The target is the RNA-binding protein KhpA from the Terrabacteria group.

Target sequence: MEALIKTIVKPLVENPDKISVEVREESNKMIYHLTVHPEDVGKVIGKNGRIAKAIRTVVYAANSDSKKRIFLDIM

Starting minibinder sequence: SNYKSVELVRNGEVQKRFRLDPKPREKDGKTIYRFYVYDPDDEYYDDPDAVYGELIIDGDEVEVVLTFPELGKSAVITLLKSDFRVVN

Co-folded model of the target and the binder:
Amino acid sequence: MEALIKTIVKPLVENPDKISVEVREESNKMIYHLTVHPEDVGKVIGKNGRIAKAIRTVVYAANSDSKKRIFLDIM
Amino acid sequence: SNYKSVELVRNGEVQKRFRLDPKPREKDGKTIYRFYVYDPDDEYYDDPDAVYGELIIDGDEVEVVLTFPELGKSAVITLLKSDFRVVN
């Protein structure tokens, strides 16, 4: 999962070396915390959130554990 | 005129079904199907800057390319043919 997120995000940002994905597991969900360079946050969100939505759509579709919901948090 | 959805399959289970544009195009000997990332009810569906996907078939290799028109960028996701199933 982490590698997929990085593969999608790397070409979108100016600072790929600042991409970090942290995982936090809760009882009924997995939270992937994506951090990018502050100058790149707008690129990952996109106008009206359209880029973040597309990233989430692909990442959520790739979720192999149907028992836990996943959430992608973008900072 | 021949499809279609593409299904992202993990461990033999369908995770997501994406609709394909019925008109593939050919480029550099590869067959390219456009697919929609957003659902038809999504507010981004008609947006000219909406993210879209391309399924690029080159023999036994399949690439998924996400194109981000707002940024003029694309992300390439290399998958095995077994990770995708085209459905009539």

All structures and binding outcomes described here are computed predictions, and none comes from measurement.

## Variant 1: D49E

The change D49E lengthens an acidic side chain in a binder loop, where Asp49 lies against the target's Arg50 and forms a salt bridge with it. Predicted binding is about the same, and the starting design remains the baseline. Glu49 only grazes Arg50. The bridge may be dispensable because the binder's Asp47 and Glu70 also pair with this arginine.

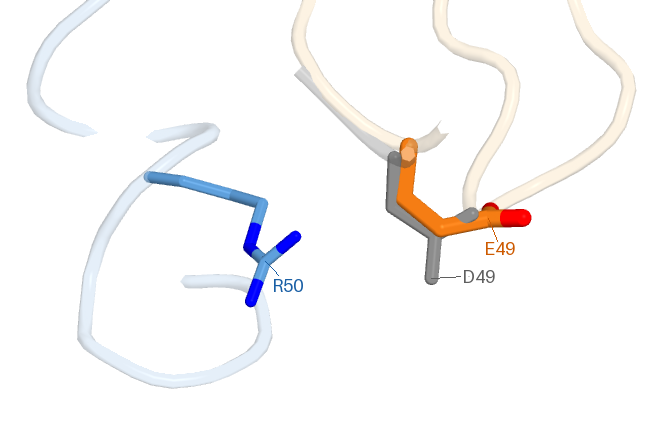
D49E beside Arg50, with the old side chain in gray, the new one in orange and the target residue in blue. Dashes in these pictures mark polar contacts in a single prediction; the text follows the consensus of the predictions, so the two can differ.

## Variant 2: L79E

In the binder's helix, L79E puts an acid in place of Leu79, which has no lasting contact with the target. Predicted affinity rises sharply, and this variant becomes the baseline. Glu79 rests against the target's Ala3, Leu4 and Thr7 and hydrogen-bonds to Thr7. The binder's Leu80 now reaches target Leu4 and Ala62, and its Gln15 meets target Ala61. A carboxylate is a good partner for threonine, and the new bond probably helps seat this edge of the binder.

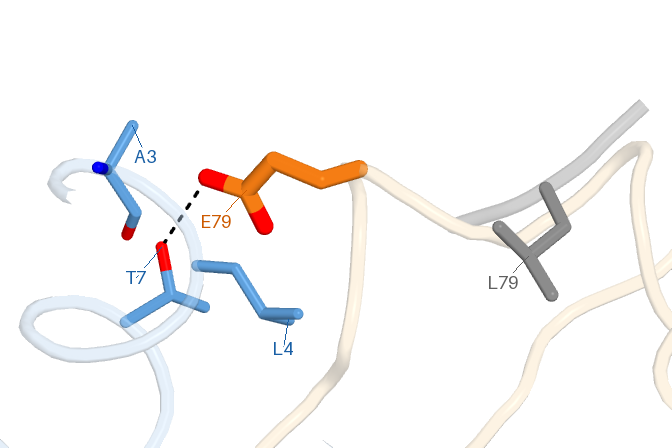
L79E with target Ala3, Leu4 and Thr7, the old binder superimposed on the new pose.

## Variant 3: F84L

F84L shrinks Phe84, a residue of the binder's last strand that does not engage the target. The variant is a poorer predicted binder. Leu84 also stays off the target, but the recently gained contacts of binder Gln15 with Ala61 and binder Leu80 with Ala62 disappear. The ring may support the interface indirectly, through the binder's own fold.

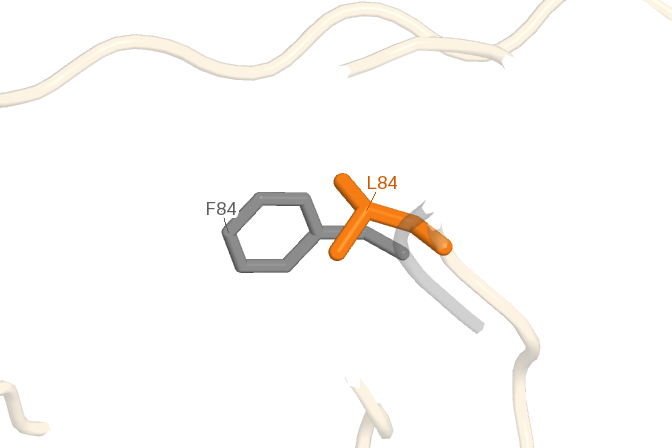
F84L, with no target residue near enough to draw.

## Variant 4: R10Y and D42E

R10Y replaces binder Arg10, which hydrogen-bonds to the backbone of target Ala62 and touches Ser64. D42E lengthens binder Asp42, the salt-bridge partner of target Lys53. Predicted binding is weaker. Glu42 keeps the bridge, while Tyr10 keeps the Ser64 contact without the hydrogen bond, and binder Gln15 leaves Ala61. The missing bond is a plausible cause, although neither change is tested alone.

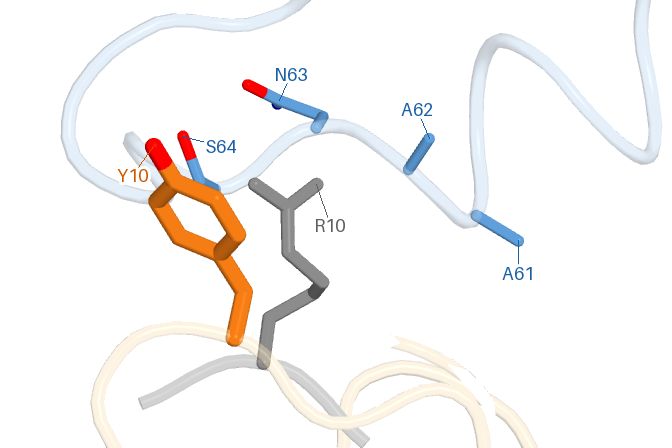
R10Y beside target Ala61, Ala62, Asn63 and Ser64.

## Variant 5: E70L and A75I

This variant pairs E70L with A75I. Binder Glu70 lies against target Gly46, Lys47 and Ile51, hydrogen-bonds to the Lys47 backbone and forms a salt bridge with Arg50; binder Ala75 touches target Ile8. Predicted affinity falls steeply. Ile75 spreads across target Ile8, Pro11 and Leu12, but Leu70 makes no stable contact, and the binder's Tyr38 and Tyr44 lose part of their hold. The added hydrophobic contact probably cannot replace an acid suited to both a loop backbone and a positive charge.

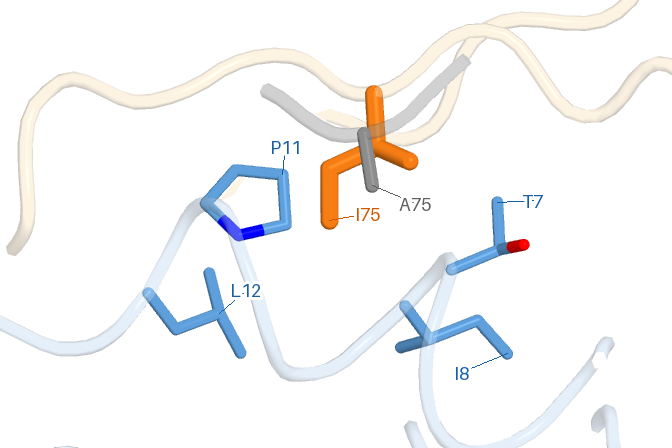
A75I with target Thr7, Ile8, Pro11 and Leu12.

## Variant 6: L8I and R10V

L8I and R10V put β-branched residues in the binder's first strand. In the baseline, Leu8 touches target Ala61, and Arg10 meets target Ser64 and bonds to the Ala62 backbone. The result is a poorer predicted binder. Ile8 retains Ala61, and Val10 touches Ala62 and Ser64, but its side chain cannot form the hydrogen bond. That loss echoes R10Y, though either change could be responsible here.

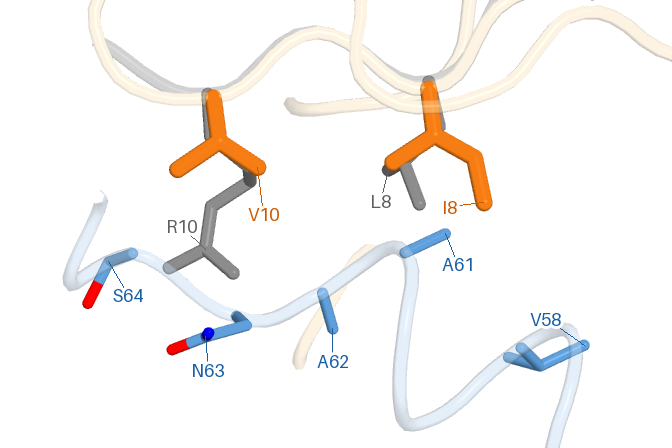
R10V and L8I with target Val58, Ala61, Ala62, Asn63 and Ser64.

## Variant 7: E43P and Y44F

E43P and Y44F alter neighbors in a binder loop. Glu43 has no regular target partner, while Tyr44 lies on target Arg50 and Lys53 and hydrogen-bonds to the Asn48 backbone. Predicted binding is stronger, and both changes join the baseline. Phe44 gives up the hydrogen bond but covers Asn48 and Gly49 as well as Arg50 and Lys53. Pro43 stays clear of the target, while binder Asp42 and Asp49 settle against Lys53 and Arg50, respectively. The ring may fit better without its hydroxyl, the proline may stiffen the loop, or both.

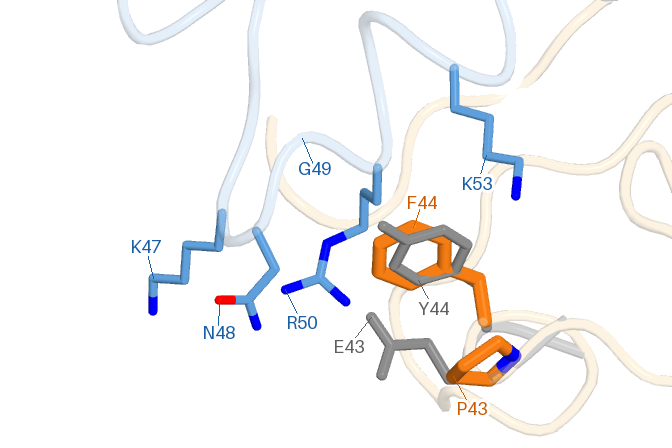
Y44F and E43P with target Lys47, Asn48, Gly49, Arg50 and Lys53.

## Variant 8: K27E and Y45E

K27E and Y45E introduce acids at binder Lys27, in a strand, and Tyr45, in a loop. Neither residue consistently touches the target. Predicted affinity falls. The glutamates find no partners either, so the contacts do not explain the result.

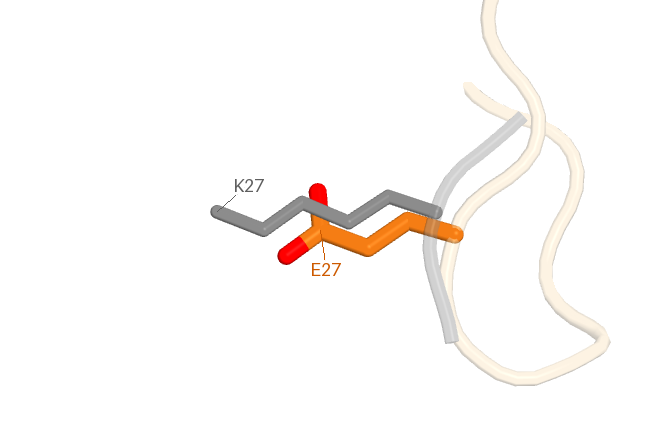
K27E, with no target residue within drawing range.

## Variant 9: L8I

L8I now appears alone, changing the branching of the binder side chain that rests on target Ala61. Predicted binding is weaker. Ile8 still meets Ala61, and binder Phe18 gains a contact with target Thr57, but binder Arg10 parts from Ala62 and binder Ile77 from the target's Ile8. Branching closer to the backbone may shift how the strand sits against the target helix.

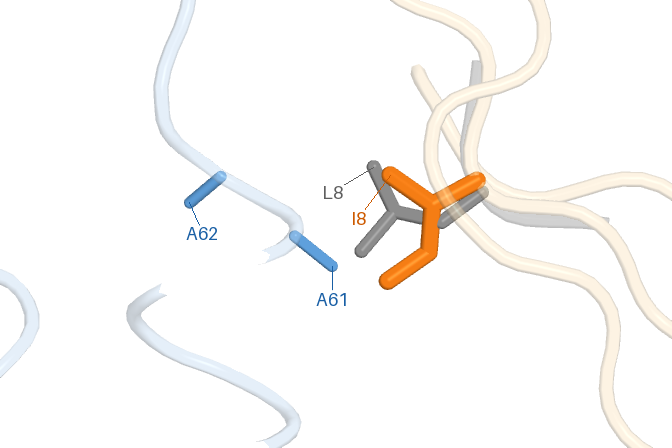
L8I beside target Ala61 and Ala62.

## Variant 10: N2P, A50G, S74R and T78P

The changes are N2P, A50G, S74R and T78P. The binder's loop residues Asn2 and Ala50 make no sustained target contact, while its Ser74 and Thr78 merely brush target Pro11 and Thr7, respectively. This is a better predicted binder, and all four changes are carried forward.

The new residues add little directly: Pro2 remains off the target, Gly50 skims target Arg50, and Arg74 and Pro78 keep the same faint contacts. However, binder Asp47 and Glu70 now lie closely against Arg50, although binder Leu80 loses Ala62. Proline and glycine alter backbone preferences, so a better-shaped scaffold is plausible, but no single change can be credited.

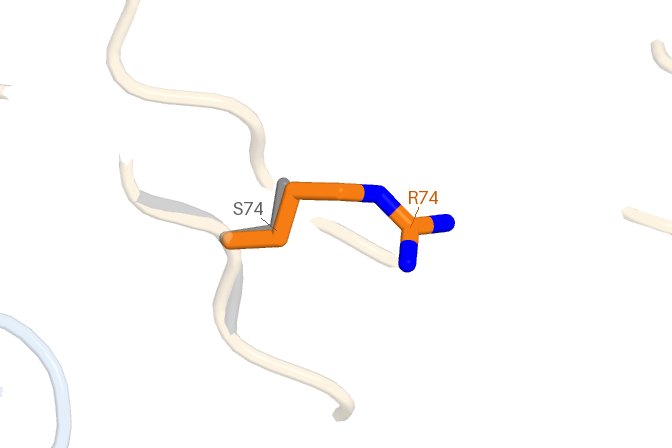
S74R, with no target residue close enough to show.

## Variant 11: N11E, V37L, D42N and V51E

N11E, V37L, D42N and V51E all fall in binder loops. Asn11 grazes target Ser64, Val37 sits on target Ala54 and Thr57, Asp42 pairs with target Lys53, and Val51 covers target Ile51 and Ala54. Predicted affinity falls. Glu11 remains peripheral, Leu37 makes only glancing contacts, and neutral Asn42 lets go of Lys53. Glu51 gains a salt bridge to target Arg50 but leaves Ile51. The new bridge apparently does not offset the lost charge pair and looser nonpolar fit.

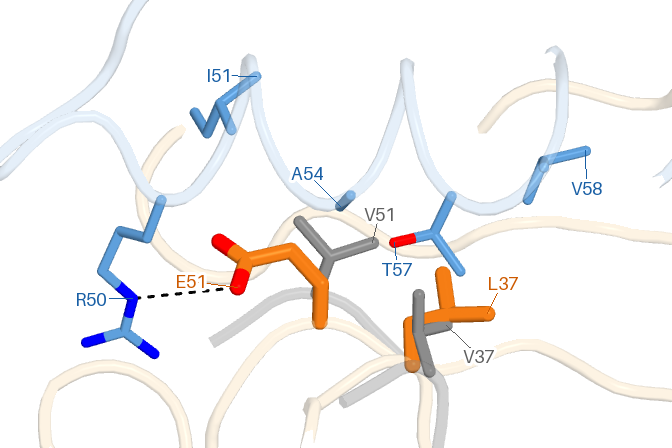
V51E and V37L with target Arg50, Ile51, Ala54, Thr57 and Val58.

## Variant 12: K27E, I57K, R74S and P78D

This variant combines K27E, I57K, R74S and P78D. Binder Lys27 and Ile57 are strand residues outside the interface, and Arg74 and Pro78 lightly touch target Pro11 and Thr7. Predicted binding is much weaker. The binder can no longer be placed reliably on the target, so no new contacts can be read. A charge at position 57 might disturb the fold, but this is conjecture when four changes come together.

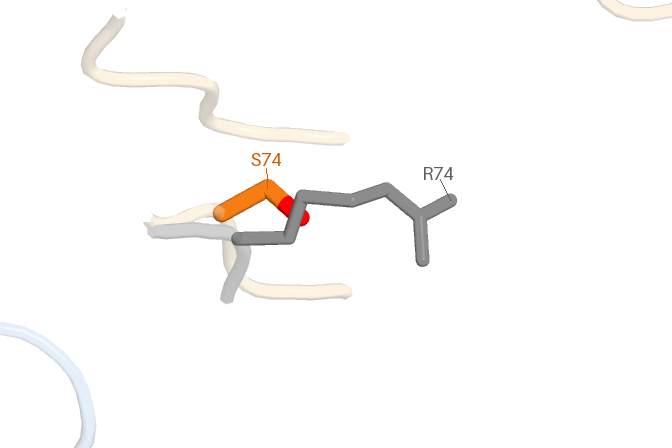
R74S, with no target residue near enough to appear.

## Variant 13: L8I, E13K, Q15K and V37L

Here L8I comes with E13K, Q15K and V37L. Binder Leu8 touches target Ala61 and Ala62, Glu13 has no settled partner, Gln15 meets target Ala61, and Val37 rests on target Ala54 and Thr57. The variant is a poorer predicted binder. Ile8 loses Ala62, Lys13 stays unengaged, and Lys15 trades Ala61 for a hydrogen bond to the backbone of target Asn63. Leu37 moves to target Val58. The likely cost is a poorer fit over the helix's alanines, whose small side chains call for a close approach.

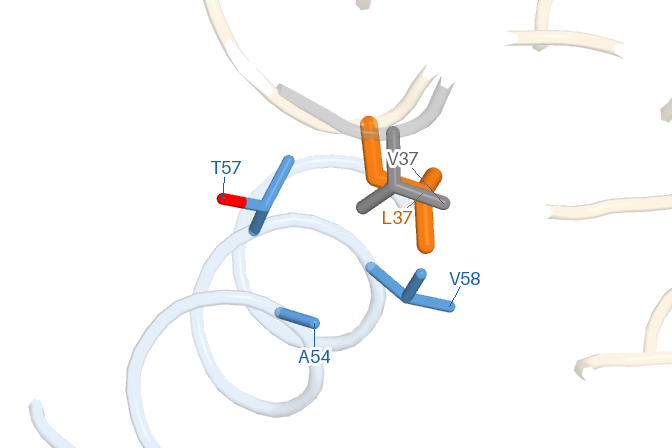
V37L beside target Ala54, Thr57 and Val58.

## Variant 14: F44L, E70K, A75R and E79L

F44L, E70K, A75R and E79L span the interface. Binder Phe44 and Glu70 hold the target around Arg50 and the loop before it, Ala75 touches target Ile8, and Glu79 meets target Leu4 and bonds to Thr7. Predicted affinity falls greatly, and the modelled complex is too uncertain to assign contacts. Lys70 would bring a positive charge toward Arg50, Arg75 would face a nonpolar patch, and Leu79 undoes an earlier gain. Any of these, or the loss of the ring at position 44, could contribute.

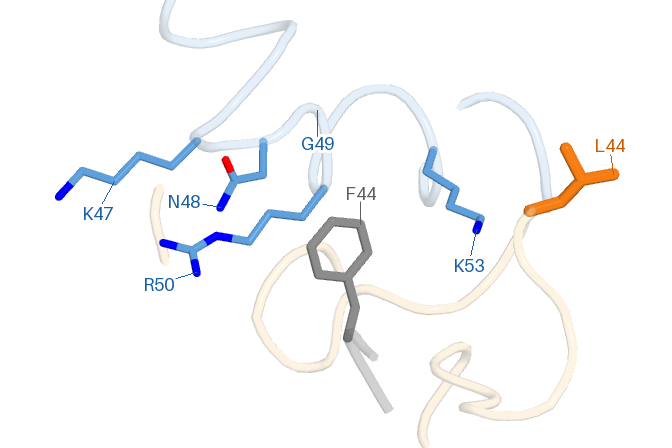
F44L with target Lys47, Asn48, Gly49, Arg50 and Lys53, the variant superimposed on the earlier design's pose.

## Variant 15: D49W

D49W substitutes a large aromatic residue for binder Asp49, which lies against target Arg50 in a salt bridge. Predicted binding is weaker. Trp49 finds no stable place on the target, and the loop's contacts rearrange. Binder Asp46 pairs with Arg50 and Tyr45 reaches target Lys53, while binder Asp42 loses Lys53 and Phe44 loses target Asn48. Since D49E gives up the same bridge at no evident cost, disruption of the loop is the likelier explanation.

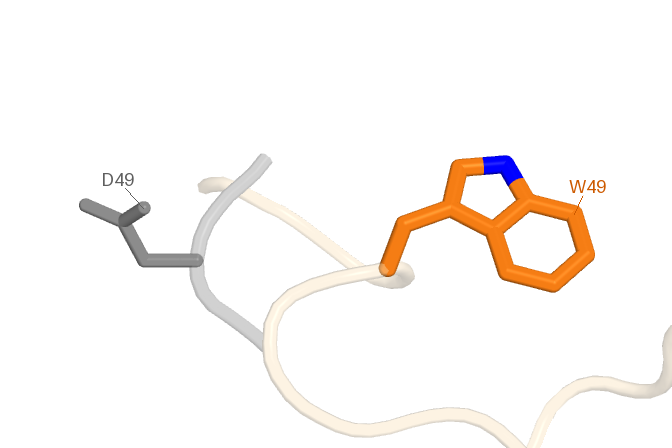
D49W, with the old binder superimposed on the new pose and no target residue close enough to draw.

## Variant 16: D47E, D49E, E70D and R74K

D47E, D49E, E70D and R74K each preserve charge. Binder Asp47, Asp49 and Glu70 all pair with target Arg50, and Glu70 also holds Gly46, Lys47 and Ile51. Binder Arg74 brushes target Pro11. The variant is a far poorer predicted binder. Glu47 and Lys74 behave like their predecessors, but Glu49 disengages, and Asp70 keeps only its salt bridge, losing the bond to the Lys47 backbone. Binder Phe44 also slips off target Asn48 and Gly49. The shorter reach at position 70 is the leading suspect, though it is not isolated.

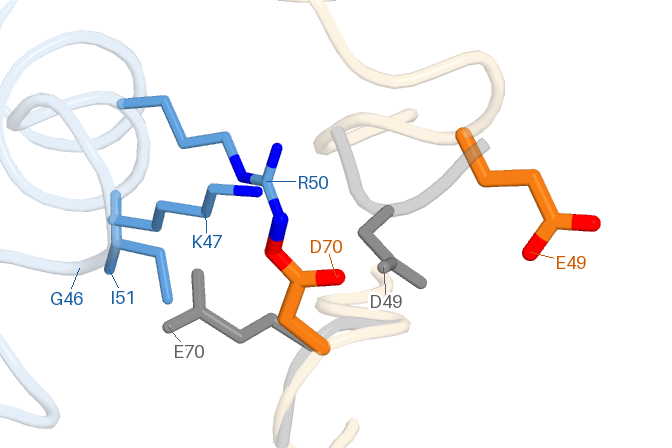
E70D and D49E with target Gly46, Lys47, Arg50 and Ile51.

## Variant 17: L8I

L8I is made alone on the present baseline, where binder Leu8 touches both Ala61 and Ala62 of the target. Predicted affinity falls. Ile8 keeps only Ala61, and binder Phe18 meets target Thr57, as in every variant carrying this change. The repetition suggests that isoleucine nudges the binder into a less favorable seating.

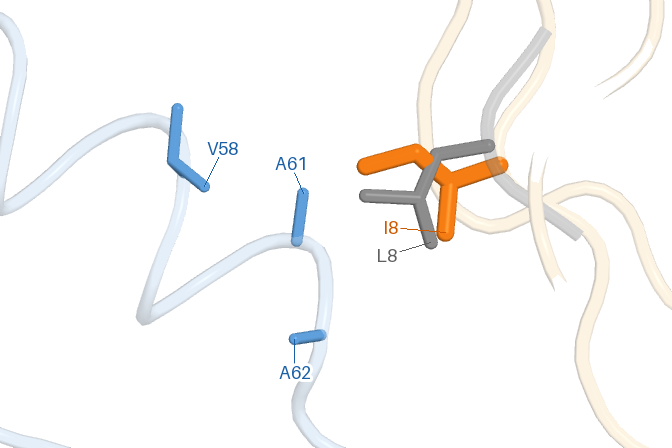
L8I with target Val58, Ala61 and Ala62.

## Variant 18: F68W

F68W enlarges Phe68, a binder strand residue nestled against target Leu12 and Ile51. Predicted binding is much weaker. Trp68 keeps both partners and adds target Ile8, but binder Val51 loses Ile51, Glu70 loses target Gly46, and Phe44 loses target Gly49. The larger ring probably acts as a wedge, lifting the surrounding loops from their places.

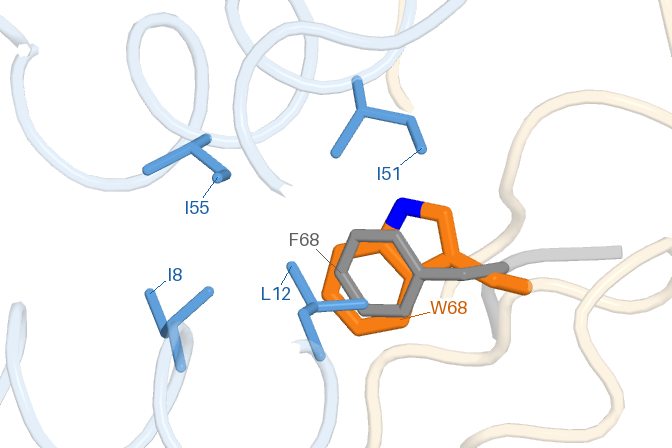
F68W with target Ile8, Leu12, Ile51 and Ile55.

## The resulting design

Variant 10 is the best overall, with far stronger predicted binding than the starting design. It carries N2P, E43P, Y44F, A50G, S74R, T78P and L79E.

Final sequence: SPYKSVELVRNGEVQKRFRLDPKPREKDGKTIYRFYVYDPDDPFYDDPDGVYGELIIDGDEVEVVLTFPELGKRAVIPELKSDFRVVN

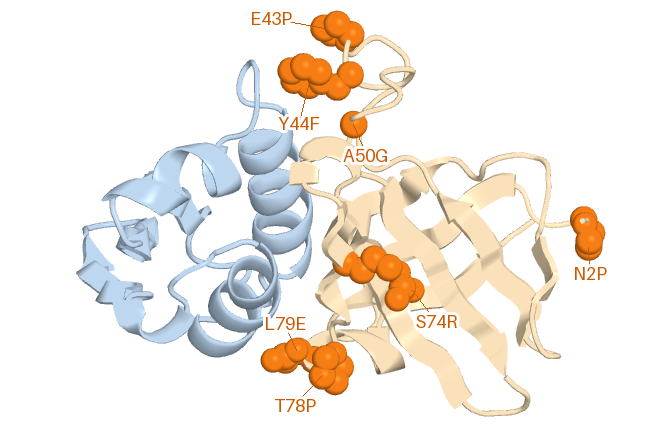
The final complex, with the target in pale blue, the binder in pale orange and side chains that differ from the start as orange spheres.

Around the target's Arg50 and Lys53, the predictions favor precisely placed acids at binder positions 42, 47, 49 and 70. Glutamate appears especially important at 70, where it reaches both Arg50 and the Lys47 backbone, whereas position 49 tolerates either acid in the starting design. Phenylalanine at 44, together with proline at 43, suits the target loop at Asn48 and Gly49. At the target's first helix, glutamate at binder position 79 bonds to Thr7 and gives the only predicted gain traced to a single change.

On the nonpolar helical surface, the predictions favor fit over bulk: phenylalanine at binder position 68 against Leu12 and Ile51, and leucine at 8 against Ala61 and Ala62. Binder Val37, Val51 and Ala75 also seem well sized, and Arg10 seems worth keeping, although that evidence comes from combined changes. Binder Tyr38, Leu66, Leu71, Ile77 and Leu80 add further contact but are untested.

The changes to avoid, by these predictions, are tryptophan at 49 or 68, isoleucine at 8, and probably any shortening, neutralizing or charge reversal of Glu70. Binder Phe84 is best retained even though it lies off the interface. An extra contact is a poor trade when it displaces those around it.